The target is a DUF6794 domain-containing protein from a Saprospiraceae bacterium.

Target sequence: MNKWILGIVFMAICTVFAKAQDNKEEILSIYKERIAKERINDVYIPKDIPDAMLELDKLTENKMALGLLEANEDTVASKLHFSLGRWMQIHWGLGEGSRLMEHLKSKGLSFPDDMMDLLIRSWYRHLNGQVISEDALIQGYVQKRKKEHLERLRKSKPQSFEKPPKQEHRE

Starting minibinder: MTKDELIDMFAELLYILLNEDYERLEKLYKKFESSSDDDESTEKFRSFIKSMMESAIEYYKEYKQ

The two are predicted to dock like this:
Amino acid sequence: MNKWILGIVFMAICTVFAKAQDNKEEILSIYKERIAKERINDVYIPKDIPDAMLELDKLTENKMALGLLEANEDTVASKLHFSLGRWMQIHWGLGEGSRLMEHLKSKGLSFPDDMMDLLIRSWYRHLNGQVISEDALIQGYVQKRKKEHLERLRKSKPQSFEKPPKQEHRE
Amino acid sequence: MTKDELIDMFAELLYILLNEDYERLEKLYKKFESSSDDDESTEKFRSFIKSMMESAIEYYKEYKQ
């Protein structure tokens, strides 16, 4: 290989790195704008759990019809996960990002499925006049995920561990 | 479709989802699509119901395959 070919390869590599860096900065800027919005695609984004309950009241227009949910909380959370939960994931940005997702992450949640489950259980409790106790629910999800993470490490990596992971974020 | 009819449909949708009744879900969705909606005051509620049904139908189709 002569020095002309090496120079062309080096310049091509540098161009790819510079373009990748510009794309990363653009993506981060778009994300920051997105998570500040009160509306995404003409859908109001709740700021927190109490605000989400008020928005669900508006969206459903009739709490008396929802009072027919005589099933227990575990059943409702399970059976509505892929309907109401999926709607929340898409329209409230629990995967792509939103002010609601960032609020829930700041409280310790990392998984969209846990955010969806929290919101459905909160709604069930809201409709039934119960105290939501969102911090207790969040601690339950955090402890469950911590146990699952430790179990995966025990099964898949027998080598020594210098120190435990502090927190892992998933998107 | 009237506001009262949408409320009844939502209650039926919730019952269908709790029982995972895929056949009734498909029938309810067809009834929903064939209906007209001239009441602008219920547009957001109708859109919410439509999106819930579509999400559930998509999930059930993937799960059955």
């Amino acid at each position: 290989m002569n020095k002309w070919i090496l120079g062309i390869v080096f310049m091509a590599i540098c161009t790819v790195f510079a373009k990748a860096q510009d794309n990363k900065e653009e993506i981060l800027s778009i994300y920051k704008e997105r998570i500040a919005k009160e509306r995404i695609n003409d859908v109001y984004i709740p700021k927190d759990i109490p605000d989400a309950m008020l928005e669900l009241d508006k969206l459903t227009e009739n709490k008396m019809a929802l009072g027919l949910l005589e099933a227990n909380e575990d059943t409702v959370a399970s059976k509505l996960h892929f309907s109401l939960g999926r709607w929340m994931q898409i329209h409230w940005g629990l995967g792509e990002g939103s002010r609601l997702m960032e609020h829930l992450k700041s409280k310790g949640l990392s998984f969209p499925d846990d955010m969806m489950d929290l919101l459905i259980r909160s709604w069930y409790r809201h409709l039934n006049g119960q105290v939501i106790s969102e911090d207790a629910l969040i601690q339950g999800y955090v402890q469950k995920r911590k146990k699952e993470h430790l179990e995966r490490l025990r099964k898949s990596k027998p080598q020594s561990f210098e120190k435990p992971p502090k927190q892992e974020h998933r998107e | 479709m009237t506001k009262d009819e949408l409320i009844d449909m939502f209650a039926e949708l919730l019952y269908i989802l709790l029982n995972e009744d895929y056949e009734r879900l498909e029938k309810l969705y067809k009834k929903f699509e064939s209906s007209s909606d001239d009441d602008e005051s219920t547009e957001k509620f109708r859109s919410f119901i439509k999106s819930m049904m579509e999400s559930a139908i998509e999930y059930y189709k993937e799960y059955k395959q």

All structures and effects on binding described here come from computation, and none has been measured.

The first step makes the binder mutation F48Y, which comes out far behind in the prediction. In the starting design, F48 on helix 3 rests against the target's L59, T60, L84 and W87. Tyrosine adds only a hydroxyl, and a largely nonpolar pocket may have neither room nor a hydrogen-bond partner for it. This is an inference, since the variant yields no reliable bound structure. The starting design remains the parent sequence.

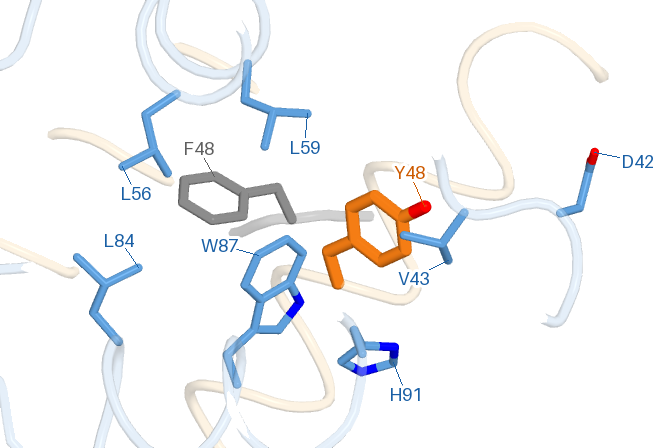
F48Y among target residues including L59, L84 and W87, with the old side chain in gray, the new one in orange and the target's residues in blue. Here and below, any dashes link polar atoms that lie close in one sampled model; the text counts only contacts that most of the models share.

Next, L14N on binder helix 1 scores above the parent sequence. The leucine lay against the target's L80, whereas the asparagine meets L68. Why a polar side chain should do better beside a leucine is not evident from these contacts. N14 is carried forward.

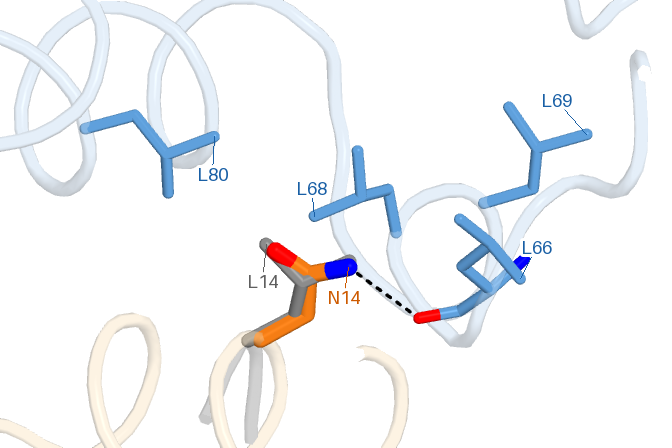
L14N with the target's L66, L68, L69 and L80.

With M52S, the modelled interaction gets much weaker. The binder's M52 reaches from helix 3 to the target's L84, and the serine variant cannot be placed on the target with any confidence. A short, polar side chain probably leaves empty the space that methionine filled beside the leucine, so M52 stays.

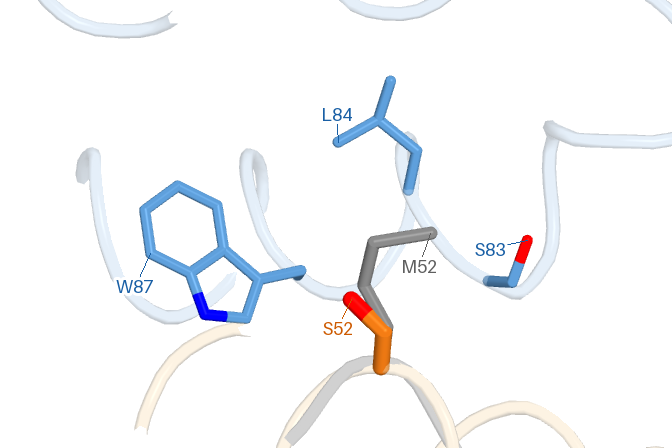
M52S laid onto the earlier design's pose, beside the target's S83, L84 and W87.

The helix 1 pair I7L/Y15H ranks about level with the parent sequence. The binder's I7 had no consistent contact, and L7 only grazes the target's T60 and L66. Histidine at 15 gives up the tyrosine's faint contact with target E70, while binder L18 comes away from target L68. These small shifts have no clear net effect, and neither mutation is kept.

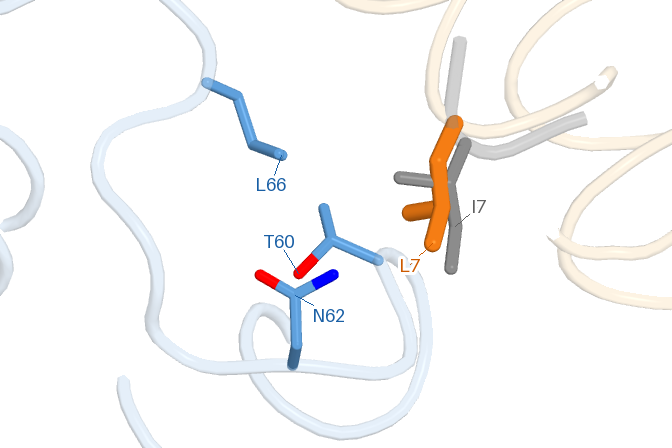
I7L near the target's T60, N62 and L66.

N14R/F48L ranks worse. Arginine at binder position 14 keeps the contact with target L68, adds G67 and hydrogen-bonds to the backbone of M64. Leucine at 48, however, holds only W87 of the four target residues that the phenylalanine touched. Elsewhere, binder K44 gains a hydrogen bond to the backbone of target D42, and binder L18 loses target L68. An underfilled pocket at 48 is a plausible cause, though the two mutations cannot be judged separately. Both are dropped.

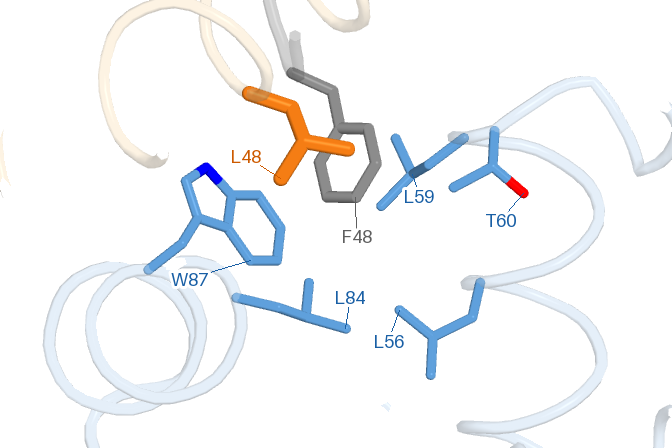
F48L among the target's L56, L59, T60, L84 and W87.

The step N14W/A56S also comes out behind in the prediction. Where the binder's asparagine touched only L68, tryptophan spreads over the target's A65, L68, L80 and W123 and hydrogen-bonds to the M64 backbone. Serine at 56 brushes target F82 and S83 just as alanine did. Meanwhile binder K3 stops packing against target E61, and binder S55 leaves target R86. The bulky ring may shift how the whole binder sits, so local gains need not help overall, but A56S could also contribute. The parent sequence is unchanged.

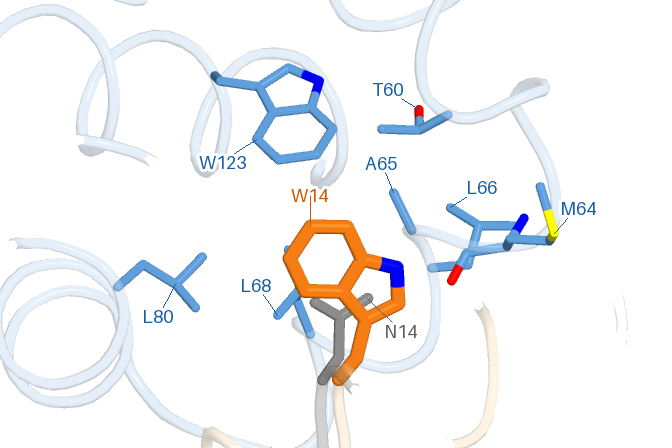
N14W with target residues including M64, A65, L68, L80 and W123.

Under I7Q/F45L, the modelled interaction gets stronger. Glutamine at binder position 7 lightly touches the target's T60 and E61, where isoleucine made no lasting contact, and its amide is a suitable partner for a glutamate. On helix 3, F45 lay against those same two residues, while the smaller leucine only skims target L59 and T60. The pair may fit this partly polar edge better, but neither mutation can take the credit alone. Both join the parent sequence.

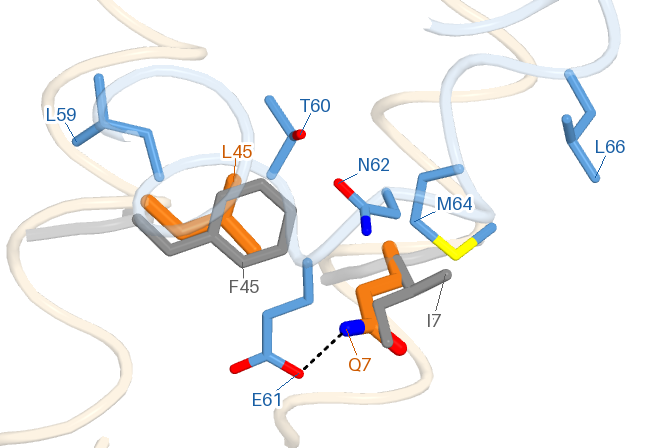
F45L and I7Q near target residues including L59, T60, E61 and M64.

S41K leaves the prediction essentially unchanged. Neither serine nor lysine at this helix 3 position of the binder makes steady contact with the target, so the added positive charge has no evident partner. The serine is retained.

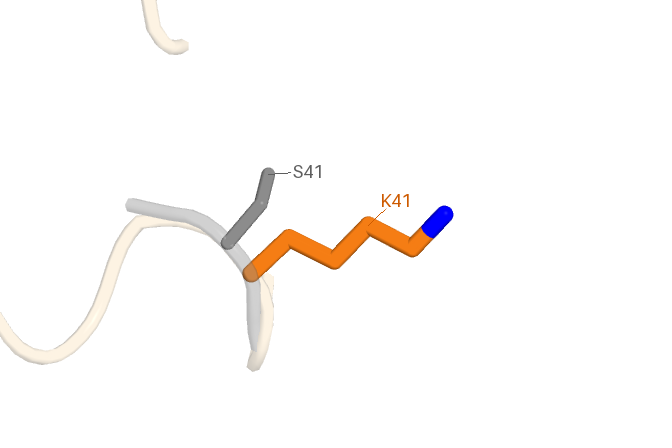
S41K, with no target residue close enough to be drawn.

The next step, D8A/Y63H, scores above the parent sequence. Binder positions 8, on helix 1, and 63, on helix 3, have no regular contact with the target before or after, and the one difference noted is that binder L18 leaves target K79. The contacts do not explain the gain. Alanine does suit a helix better than aspartate, so an effect on the binder's own fold is conceivable. Both mutations are carried forward.

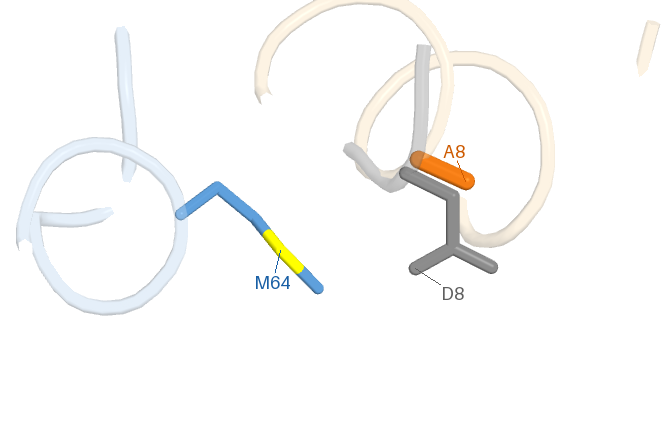
D8A with the target's M64.

N14L, which restores the binder's original leucine, ranks about the same as the parent sequence. The leucine keeps the asparagine's contact with target L68 and adds A65. The earlier advantage of asparagine therefore does not reappear now that other residues have changed, which argues against a fixed need for a polar group here. N14 remains.

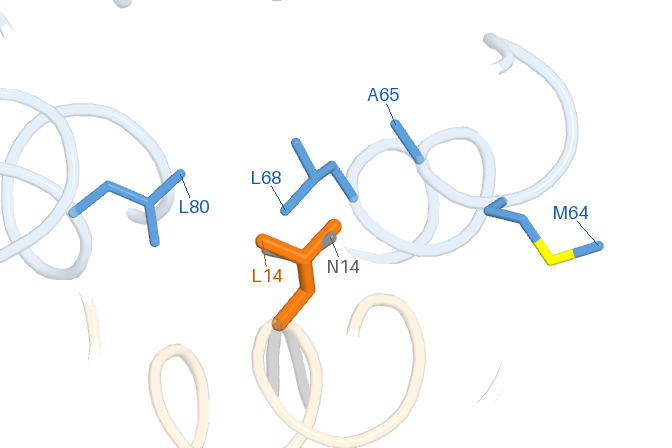
N14L with the target's M64, A65, L68 and L80.

With A11G, the modelled interaction holds steady. Alanine and glycine at this helix 1 position both make only glancing contact with the target's M64, so the methyl group seems to contribute little. The binder keeps A11.

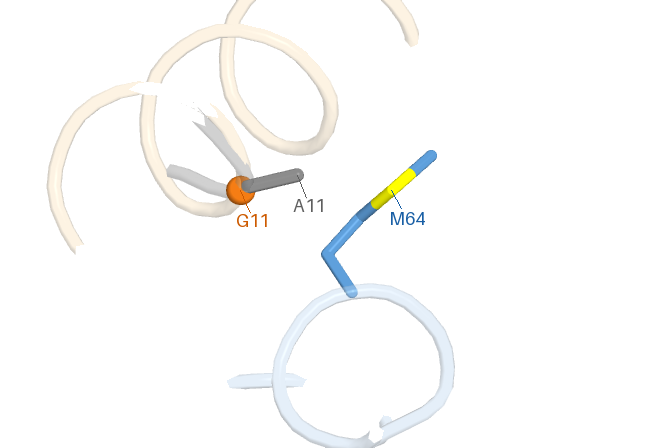
A11G beside the target's M64.

Y59V comes out behind in the prediction. Both side chains reach from binder helix 3 to the target's F82, but a short, branched valine offers less surface to that ring than tyrosine does. Valine is also a poorer helix former and lacks the hydroxyl, so the cause is uncertain. Y59 stays.

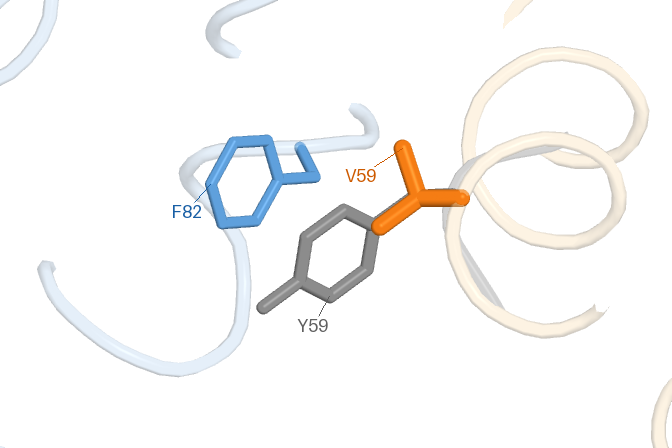
Y59V against the target's F82.

L17E ranks far worse. The binder's L17, on helix 1, sits against the target's L80 and S83. Glutamate still touches L80 and forms a hydrogen bond to S83, and binder K3, L18 and L45 gain contacts with target E61, K79 and M64, respectively. The likely trouble is that a carboxylate must shed water to lie against a leucine, a cost that one hydrogen bond does not repay. The mutation is discarded.

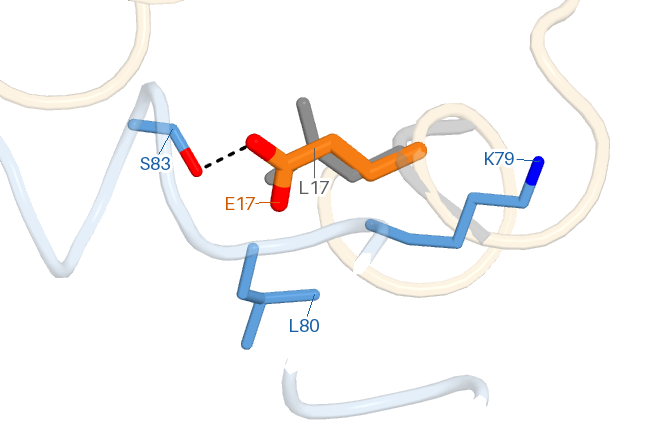
L17E with the target's K79, L80 and S83.

The pair L45F/Y59F scores below the parent sequence. The restored phenylalanine at binder position 45 presses on target T60, where leucine only grazed L59, and F59 keeps the tyrosine's contact with target F82. Binder L18 regains target K79, but the hydrogen bond that binder Q7 makes to target E61 in the parent sequence disappears. The larger residue at 45 may disturb that bond, or the missing hydroxyl at 59 may matter, as it could have with valine. Neither mutation is adopted.

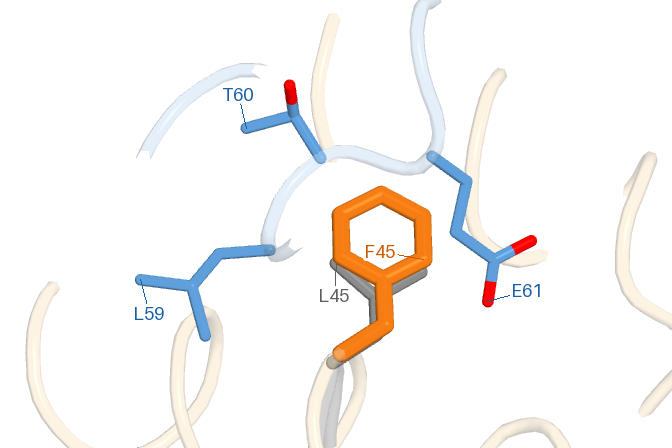
L45F near the target's L59, T60 and E61.

S51V comes out ahead in the prediction. Serine and valine at this helix 3 position both touch the target's W87, so the partner is the same and only the chemistry differs. Two methyl groups probably suit the broad indole ring better than a hydroxyl does, extending the nonpolar surface formed by the binder's F48 and M52. V51 enters the parent sequence.

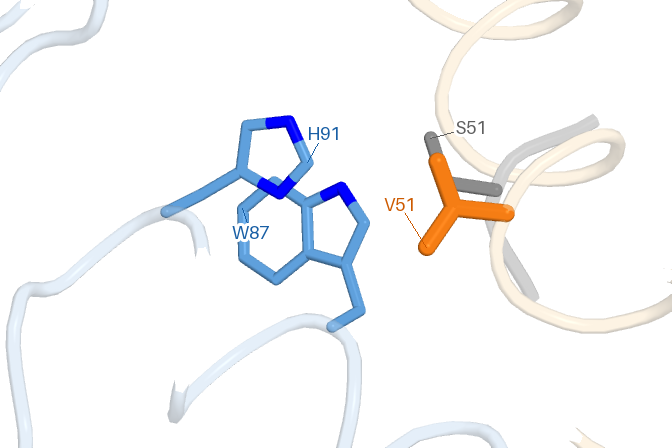
S51V with the target's W87 and H91.

A11K/S41K makes no appreciable difference to the predicted ranking. Lysine at binder position 11 lays its long chain against the target's M64, which alanine scarcely reached, while lysine at 41 again finds no partner. The added contact brings no evident benefit, and the pair is set aside.

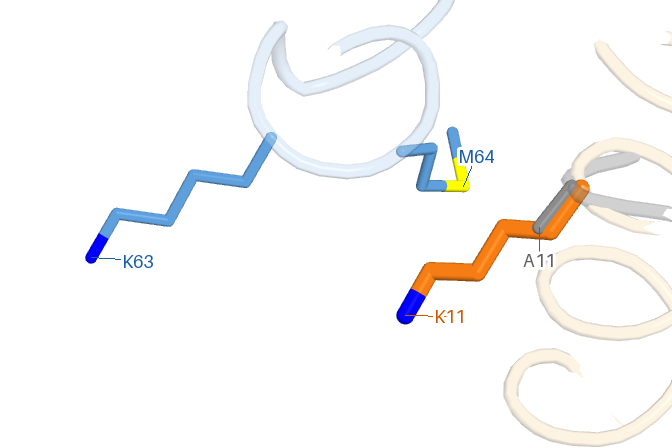
A11K beside the target's K63 and M64.

D4E/S47D scores on a par with the parent sequence. Binder position 4, on helix 1, has no stable contact as either acid. On helix 3, aspartate at 47 just reaches the target's W87 and H91, which serine did not consistently touch. Both positions appear peripheral, and neither mutation is kept.

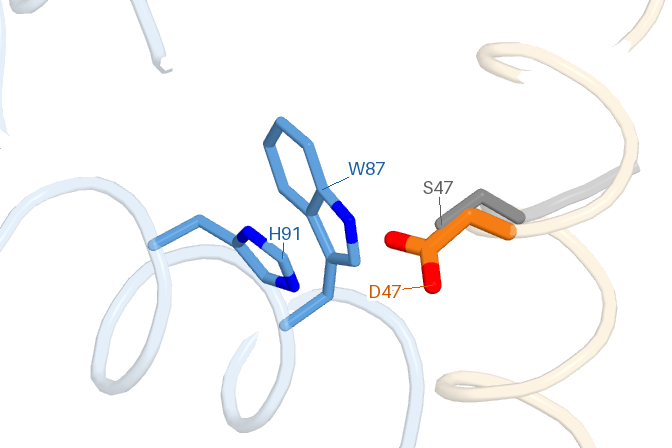
S47D near the target's W87 and H91.

The best design overall carries I7Q/D8A/L14N/F45L/S51V/Y63H. It ranks far better than the starting design, and its interface is predicted with confidence.

Final sequence: MTKDELQAMFAELNYILLNEDYERLEKLYKKFESSSDDDESTEKLRSFIKVMMESAIEYYKEHKQ

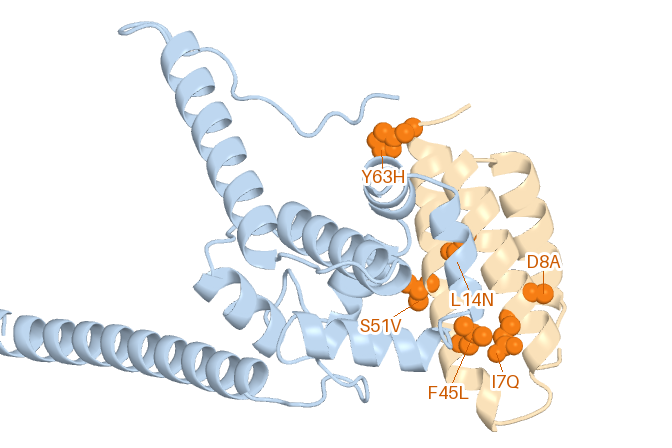
The whole final complex, with the target in pale blue, the binder in pale orange and the side chains that differ from the start as orange spheres.

Against this target, the predictions favor a nonpolar core built from binder helices 1 and 3. Its most sensitive positions are F48, against the target's T60, L84 and W87, M52, against S83 and L84, and L17, against L80 and S83. A hydroxyl on the ring at 48, a small polar residue at 52 and a negative charge at 17 each bring a large predicted loss. Beside this core, the predictions prefer valine to serine at 51, facing target W87, and tyrosine to valine at 59, facing target F82. Binder F10 also covers target T60, M64 and A65, and binder L18 covers target L68, A71 and V76, though neither was varied.

Polar contacts line the edges. Binder K3 and E20 form salt bridges with target E61 and K79, and binder S55 rests on target R86, all untested by mutation. Binder Q7 hydrogen-bonds to target E61 and is favored in combination with leucine at 45. At binder position 14, the predictions accept a medium-sized asparagine or leucine, while arginine and tryptophan appear only in pairs that rank worse. Binder positions 4, 11, 15, 41 and 47 seem tolerant, and A8 and H63 help as a pair for reasons the contacts leave open. Above all, the predictions favor keeping the core well filled and nonpolar, and avoiding extra hydrogen bonds or contacts that come at its expense.